The target is a nucleotidyltransferase domain-containing protein from Geomonas.

Target sequence: MKTARLSIVLDPEEKELAEQLAAEYSHRTGTEMTLSSFVRHLIRQAALNATGESELNRQRLVLPPIRQKRRPRPRPSEQLAIYREEIKAIALAHHVTNVRIFGSTARGEDTSKSDLDLLVSPIKGETGLMELVKIAARVKKLIKVPVDVVLDTEIPEEHRGRIDKEAIAI

Starting antibody Fv, numbered sequentially along each chain: VH: QVQLVQSGAEVKKPGASVKVSCKAFGYTFTNYFIHWVRQAPGQGLEWVGWIYPKSGYTKYAQKFQGRVTMTRDTSISTAYMELSRLRSDDTAVYYCARSLSIDYDDALAVWGQGTMVTVSS VL: DIQMTQSPSSVSASVGDRVTIACRASQDIDGYLNWYQQRPGKAPQLLIYAADDLQTGVPSRFSGSGSGTDFTLTINSLQPEDFATYYCQQYFSGNYTFGGGTKLEIK

The two are predicted to dock like this:
């Protein structure tokens, strides 16, 4: 077994950044990585990038890519906890008010297959159908969970009592 | 080293409230969910709820809705669970536990030592 | 709520045995299942997450399998320190639920 030790000196900002990047990588992959493990990962990736395609065919020089662990789809309630202010800011930027949730998330029954259901109030003369589509698309991109956006003025009467009862402001 | 340290045992009368603390060490407190789980003597585990410390947003088990409040103080990396209107069947060890993954609620990877709460007349 | 049913409620086995513990969900939870070990007088510890992923530091004699509604924890070559109660727990629903536990007693 051949191992070598490397010590590096980082300023406090560089150390904090490296730790933050390791944490972000751990989050994306669902793994817990030490700073040392993350640095070794970066070195391996740099080596793969530097060797070119013809050198990749020389198997003893090629490091295998680190396999990302499949991560289960998050539930809307946990994404709401993480991104509450960002979700609200996206909606408000698209000319709606009174941003609420309803459906399984509001009832506390959401699962990894649930949508996030948003209920919003229109701003007269500003809120068009395109704005709802943009909210849904941008929030979905942020939270990686399907999003439905409904105007409170367009709730079918048969559903209004239930939705009014369960809706919760965010 | 990553660790959760809870406040000491409590003895309470029915109708009172209890507030249990959970102080985090060795990691960035705001990046992980904190759960509370209880265990009555000789019984299994029961989930009480979670808090996401960065936002303060909470989710409670339906059974505890209206009686439990979870809070945190990010300046001292501490989560709190308060349970009100205590009953004798609230007698249990209360655990705090941290999620496994950053910003993802998946598994309970780090557990506190537990806090015994005894409710008796 | 999603009910988690463990079987058996207790099992006795000898050091070196292979032990299996079953966990059944009341509905399809995909692979969103965790296993915990609790030794007497101690807090639980995570063994397995996402049905079959071994937590860091857990001995390789532990393994998990299953998807959908039926899950299994297997301990190969049982050791004296494996005397404990084992819990499954689903996280498919935001209302987390645990199985009732399986007490493993060493003969």
């Amino acid at each position: 077994m051949k191992t070598a030790r490397l010590s590096i000196v980082l300023d406090p900002e560089e150390k904090e950044l490296a730790e933050q990047l390791a944490a972000e990588y751990s989050h994306r992959t669902g793994t817990e990585m030490t700073l040392s493990s993350f640095v070794r990962h970066l070195i391996r990736q740099a080596a793969l990038n530097a060797t070119g395609e013809s050198e990749l065919n020389r198997q003893r020089l090629v490091l295998p890519p680190i396999r990302q662990k499949r991560r289960p789809r998050p539930r809307p309630s946990e994404q709401l906890a993480i991104y509450r202010e960002e979700i609200k800011a996206i909606a408000l930027a698209h000319h709606v008010t009174n941003v609420r949730i309803f459906g399984s998330t509001a009832r506390g029954e959401d699962t990894s297959k649930s949508d996030l259901d948003l209920l919003v109030s229109p701003i007269k003369g500003e809120t068009g159908l395109m704005e709802l589509v943009k909210i849904a698309a941008r929030v979905k991109k942020l939270i990686k969970v399907p999003v439905d956006v409904v105007l409170d003025t367009e709730i079918p009467e048969e559903h209004r009592g239930r939705i009014d009862k369960e809706a919760i402001a965010i | 080293q990553v660790q959760l340290v809870q406040s000491g045992a409590e003895v309470k009368k029915p109708g009172a409230s209890v507030k249990v603390s959970c102080k985090a060490f060795g990691y960035t407190f705001t990046n992980y969910f904190i759960h509370w789980v209880r265990q009555a003597p000789g019984q299994g585990l029961e989930w009480v709820g979670w808090i996401y410390p960065k936002s303060g947003y909470t989710k409670y088990a339906q059974k505890f809705q209206g009686r439990v409040t979870m809070t945190r103080d990010t300046s001292i990396s501490t989560a709190y669970m308060e349970l009100s209107r205590l009953r004798s069947d609230d007698t249990a060890v209360y655990y705090c536990a941290r999620s496994l993954s950053i910003d993802y609620d998946d598994a309970l990877a780090v557990w506190g030592q537990g806090t015994m709460v005894t409710v008796s007349s | 709520d999603i009910q988690m049913t463990q079987s058996p409620s207790s099992v006795s086995a000898s050091v070196g045995d292979r032990v299996t513990i079953a966990c059944r969900a009341s509905q399809d939870i995909d692979g969103y299942l965790n296993w915990y070990q609790q030794r007497p007088g101690k807090a639980p510890q995570l063994l397995i997450y996402a049905a079959d992923d071994l937590q860091t530091g857990v001995p390789s004699r532990f393994s998990g399998s299953g998807s959908g509604t039926d899950f299994t924890l297997t301990i190969n070559s049982l050791q004296p320190e494996d005397f404990a109660t084992y819990y499954c727990q689903q996280y498919f629903s935001g209302n987390y639920t645990f199985g009732g536990g399986t007490k493993l007693e060493i003969k």

All structures and binding outcomes described here are computer predictions, not measurements.

The first step makes the change light p.Gly94Ser in CDR-L3, where the glycine forms a backbone-to-backbone hydrogen bond with target Asp110. The change is predicted to boost binding and enters the parent sequence, the best design so far, on which each step builds. Serine keeps the original bond, adds hydrogen bonds to the backbone and side chain of Asp110, and rests against target Arg75. Its small hydroxyl-bearing side chain probably secures this polar loop without crowding it.

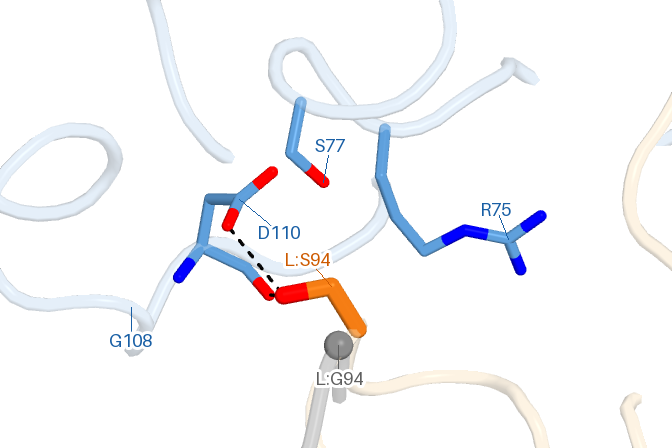
Light p.Gly94Ser, with the old residue in gray, the new side chain in orange, and target Arg75, Ser77, Gly108 and Asp110 in blue. The close-ups each come from a single predicted structure, whose polar contacts are dashed; a bond that most other predictions lack is treated as absent in the text.

Step 2 is heavy p.Tyr57Asp/light p.Tyr91Asp. Heavy Tyr57, in CDR-H2, lies against Leu80, Ala81 and Arg84 of a target helix, while the backbone of light Tyr91 hydrogen-bonds to target Arg75. The variant scores far below the parent sequence and is dropped. It cannot be placed reliably on the target, so its contacts are unknown and neither aspartate can be singled out.

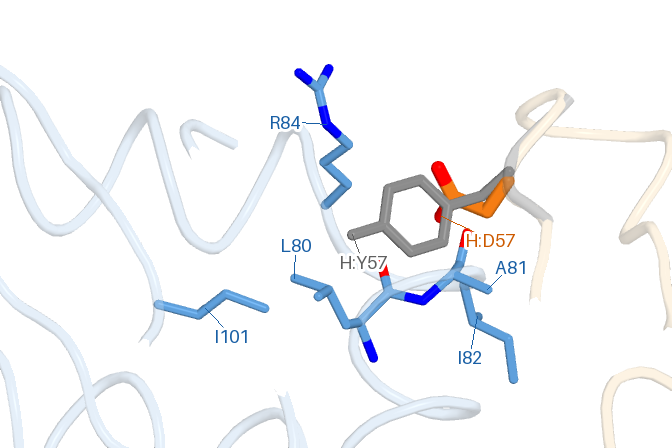
Heavy p.Tyr57Asp beside target Leu80, Ala81, Ile82 and Arg84.

In step 3, heavy p.Tyr52Leu/light p.Ser94Asp replaces a CDR-H2 ring that covers target Ala81 and Ile82, along with the serine bonded to target Asp110. This is a much poorer predicted binder and is not kept. No dependable pose emerges. An aspartate at light 94 might repel Asp110, although the loss of the ring could also contribute.

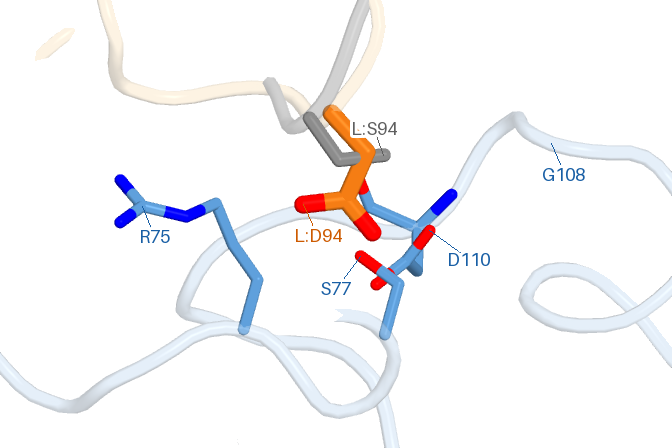
Light p.Ser94Asp among target Arg75, Ser77, Gly108 and Asp110.

Step 4, heavy p.Asp103Ile/light p.Ala50Asp, alters peripheral residues: heavy Asp103 in CDR-H3 only grazes target Arg71 and Ile82, and light Ala50 in CDR-L2 hardly reaches target Lys69. Predicted binding is essentially unchanged, and the parent sequence stands. The isoleucine brushes target Arg71 and the new aspartate brushes target Pro72, with some contacts gained and lost elsewhere. Both side chains seem too loosely engaged to matter much.

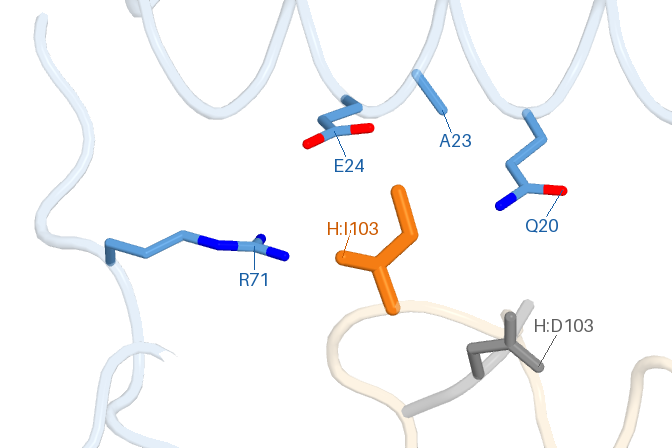
Heavy p.Asp103Ile with target Gln20, Ala23, Glu24 and Arg71.

Step 5 combines heavy p.Asp105Trp/light p.Tyr96Thr. Heavy Asp105 hydrogen-bonds through its backbone to target Arg75 and Glu78, while its acidic side chain sits against the similarly charged Glu78. Light Tyr96, in CDR-L3, has only marginal contact with Arg75. The variant is expected to be a far weaker binder and is discarded. With no trustworthy pose, the cause remains open: tryptophan may be too bulky, or threonine may leave a gap where the ring was.

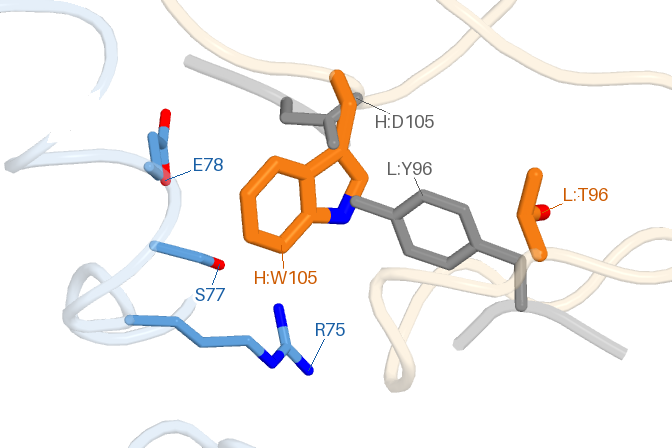
Heavy p.Asp105Trp/light p.Tyr96Thr near target Arg75, Ser77 and Glu78.

Step 6 is heavy p.Lys59Gln, at a CDR-H2 lysine that hydrogen-bonds to the backbone of target Gly108. It scores about level with the parent sequence, which keeps its lysine. Glutamine preserves that bond and adds one to target Ser77, while contacts around target Arg75 rearrange. Donating a hydrogen bond appears to matter more here than carrying a positive charge.

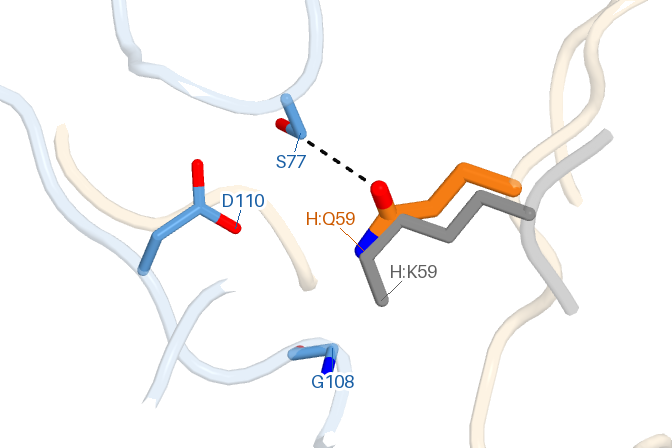
Heavy p.Lys59Gln with target Ser77, Gly108 and Asp110.

Step 7, heavy p.Lys59Glu/light p.Ser94Tyr, changes the same lysine together with the serine that contacts target Arg75 and Asp110. The pair is predicted to diminish binding sharply and is set aside. The modelled complex is too uncertain to show contacts. Plausibly, glutamate cannot donate the bond to target Gly108, and tyrosine may not fit where serine does, but their effects cannot be separated.

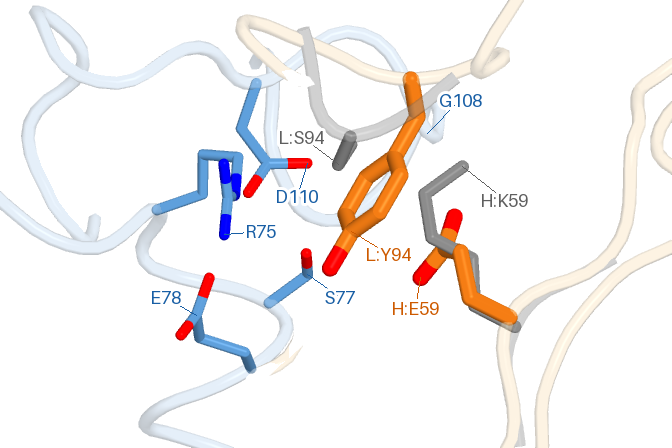
Heavy p.Lys59Glu/light p.Ser94Tyr with target Arg75, Ser77, Glu78, Gly108 and Asp110.

Step 8 introduces heavy p.Asp105Tyr/light p.Gly31Tyr. Heavy Asp105 is the acid pressed against target Glu78, and light Gly31, in CDR-L1, has no persistent target contact. The result is a better predicted binder, and both changes are carried forward. Heavy Tyr105 lies against target Glu78 and Ile82 and hydrogen-bonds to Gln79. Light Tyr31 reaches target Arg70 and bonds to the backbone of Arg71. Relief of charge repulsion and wider coverage of the basic loop are both reasonable explanations, though neither is tested alone.

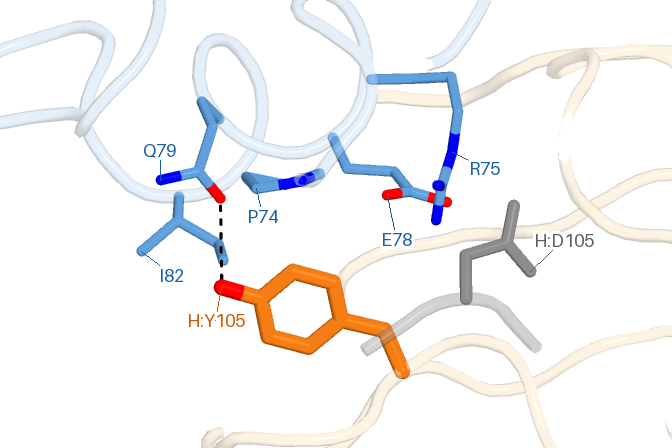
Heavy p.Asp105Tyr beside target Pro74, Arg75, Glu78, Gln79 and Ile82.

In step 9, light p.Ser93Pro replaces a CDR-L3 serine that only skims target Arg75, Asp110 and Thr111. The variant scores below the parent sequence and is not adopted. The proline backbone hydrogen-bonds to Arg75, but light Tyr32 loses its contacts with target Arg73 and Ser112, and heavy Lys59 moves from target Gly108 to Asp110, close to the positive Arg75. Proline's restricted backbone may reshape the loop and unsettle its neighbors.

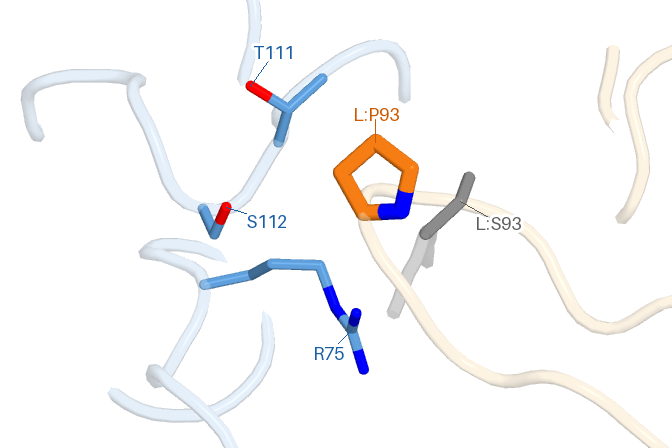
Light p.Ser93Pro with target Arg75, Thr111 and Ser112.

Step 10 is heavy p.Tyr57Asp/light p.Tyr96Arg. In the current parent sequence, heavy Tyr57 rests on target Leu80 and Ala81, and light Tyr96 hydrogen-bonds to target Glu78. The variant is expected to be a much stronger binder and becomes the parent sequence. Heavy Asp57 still touches Ala81 and forms a salt bridge with target Arg84, while light Arg96 forms one with Glu78. Matching these charges along the helix apparently outweighs some lost packing and the nearness of light Arg96 to target Arg75. Because heavy Asp57 also appears in step 2, that earlier drop more likely reflects light p.Tyr91Asp or the different sequence background.

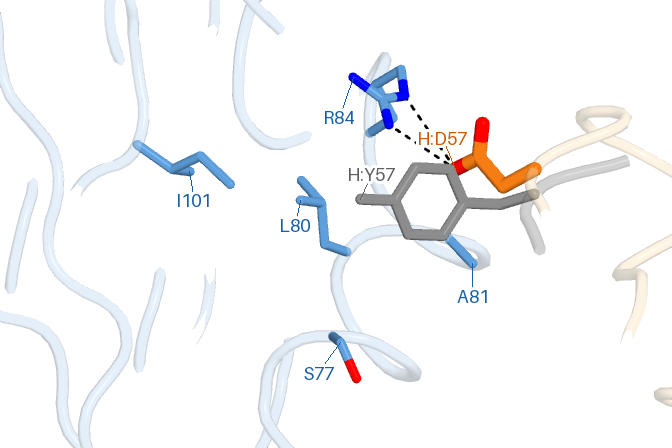
Heavy p.Tyr57Asp with target Ser77, Leu80, Ala81 and Arg84.

Step 11, light p.Asp53Ala, changes a CDR-L2 aspartate that forms a salt bridge with target Lys69. Predicted binding barely moves, and the aspartate is retained. Alanine makes no lasting contact with the target. The bridge may be dispensable because neighboring light Asp52 also pairs with Lys69.

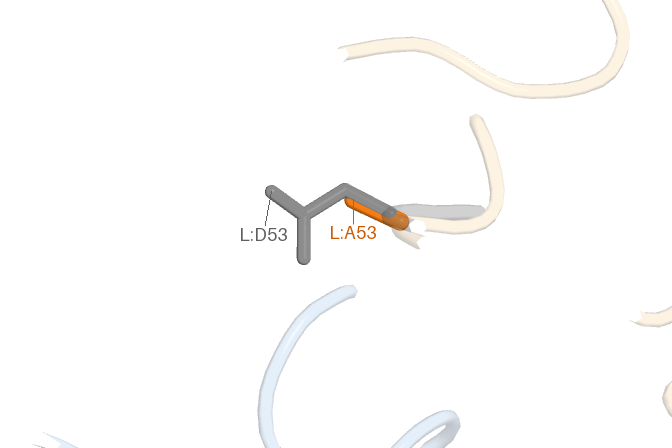
Light p.Asp53Ala, with no target residue near enough to be drawn.

Step 12 makes light p.Tyr31Asp/p.Arg96Tyr. Light Tyr31 now lies against target Lys69 and bonds to the backbone of Arg70, while light Arg96 pairs with target Glu78. The variant is a far poorer predicted binder, so neither change is kept. Light Asp31 forms a salt bridge with Arg70 and light Tyr96 hydrogen-bonds to Glu78, but the pose shifts and light Asp52 and Asp53 both lose their bridges to Lys69. The new ion pair seems not to make up for the lost ring and the lost charge opposite Glu78, although the share of each is unknown.

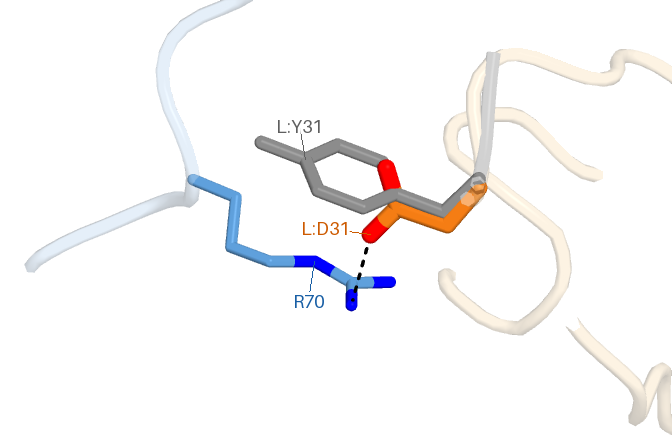
Light p.Tyr31Asp next to target Arg70.

Step 13 is heavy p.Tyr52Met/light p.Phe92Tyr. Heavy Tyr52 covers target Ala81 and Ile82. Light Phe92 lies along target Thr111, Ser112 and Lys113, with its backbone hydrogen-bonded to Ser112. The variant scores on a par with the parent sequence, which stays as it is. Both replacements reproduce the old contacts, and heavy Lys54 gains a bond to the backbone of target Ile82 and a salt bridge with Glu86. Methionine and tyrosine probably supply comparable packing surfaces.

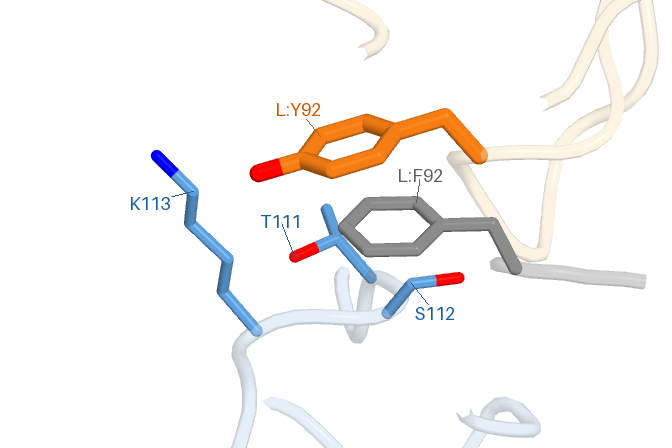
Light p.Phe92Tyr along target Thr111, Ser112 and Lys113.

Step 14, heavy p.Ser55Asn/light p.Phe92Tyr, pairs the same light-chain change with one at a CDR-H2 serine that bonds to the backbone of target Ala81. This combination is predicted to diminish binding and is dropped. Both new residues keep the previous contacts, which therefore do not explain the result. Comparison with step 13 casts suspicion on the larger asparagine without isolating it.

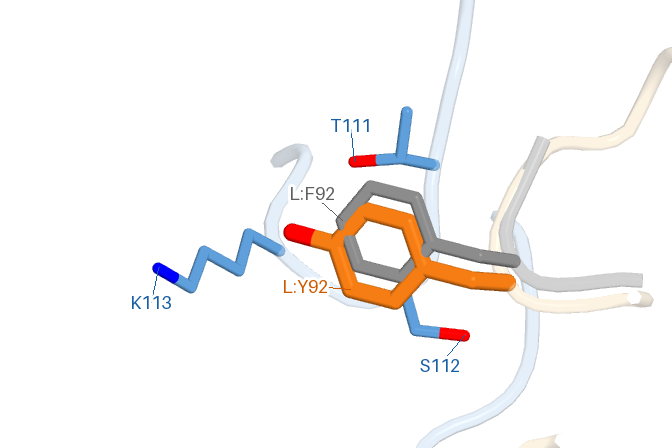
Target Thr111, Ser112 and Lys113 around light p.Phe92Tyr.

In step 15, heavy p.Tyr52Met/light p.Ser93Asp replaces the ring over target Ala81 and Ile82 and the serine at the fringe of target Arg75, Asp110 and Thr111. The variant is expected to be a weaker binder and is not retained. Methionine behaves as in step 13, and light Asp93 touches Thr111, but adjacent light Ser94 loses its packing against Arg75 and its side-chain bonds to Asp110. An added negative charge near Asp110 may disrupt this network, making the aspartate the likelier cause.

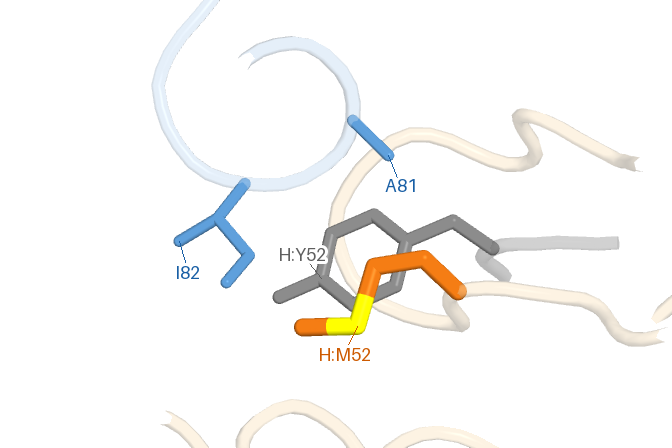
Heavy p.Tyr52Met over target Ala81 and Ile82.

Step 16 is heavy p.Asp57Phe/light p.Tyr32Phe. Heavy Asp57 touches target Ala81 and pairs with Arg84. Light Tyr32, in CDR-L1, contacts target Pro72 and Ser112 and hydrogen-bonds to the backbone of Arg73. The variant scores far below the parent sequence and is discarded. Heavy Phe57 lies against target Leu80, Ala81 and Arg84 with no salt bridge, and light Phe32 keeps only the Ser112 contact. Nonpolar packing appears to be a poor substitute for polar interactions at one or both sites.

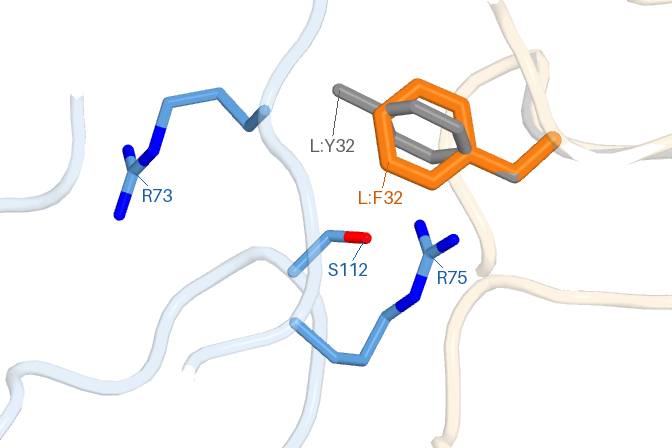
Light p.Tyr32Phe with target Arg73, Arg75 and Ser112.

The best design overall is the one from step 10, a far better predicted binder than the start, with a confidently modelled interface. It carries heavy p.Tyr57Asp/p.Asp105Tyr and light p.Gly31Tyr/p.Gly94Ser/p.Tyr96Arg.

Final sequence: VH: QVQLVQSGAEVKKPGASVKVSCKAFGYTFTNYFIHWVRQAPGQGLEWVGWIYPKSGDTKYAQKFQGRVTMTRDTSISTAYMELSRLRSDDTAVYYCARSLSIDYYDALAVWGQGTMVTVSS VL: DIQMTQSPSSVSASVGDRVTIACRASQDIDYYLNWYQQRPGKAPQLLIYAADDLQTGVPSRFSGSGSGTDFTLTINSLQPEDFATYYCQQYFSSNRTFGGGTKLEIK

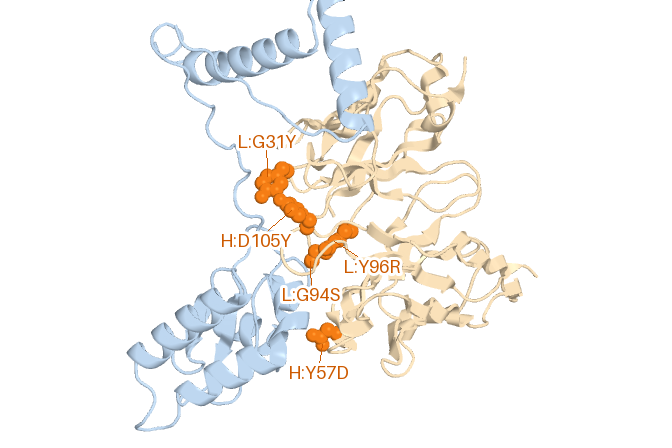
The whole final complex, with the target in pale blue, the binder in pale orange and the side chains that differ from the start as orange spheres.

On the target helix from Ser77 to Arg84, the predictions favor nonpolar packing flanked by complementary charges. Heavy Phe33, Trp50 and Tyr52 cover the surface around target Ala81 and Ile82, and methionine appears tolerable at heavy 52. An acid at heavy 57 facing target Arg84 and an arginine at light 96 facing target Glu78 are favored as a pair, with a small hydrogen-bond donor at heavy 55.

Along the target's basic loop, from Lys69 to Arg75, the favored design uses tyrosines, which can both pack and hydrogen-bond: light Tyr31 and Tyr32, heavy Tyr104, and heavy Tyr105, which rests on target Pro72 in the final model. The target loop from Gly108 to Lys113 is best matched by a donor at heavy 59, an aromatic ring at light 92 and serine at light 94, the only change predicted to help on its own. Heavy 103 and light 50 and 53 appear more permissive.

The predictions disfavor proline at light 93. Less certainly, since the evidence comes from paired changes, they also disfavor acids at light 31, 91, 93 and 94 or heavy 59, a bulky ring at light 94, tryptophan at heavy 105 together with threonine at light 96, and removal of the hydroxyl from light Tyr32.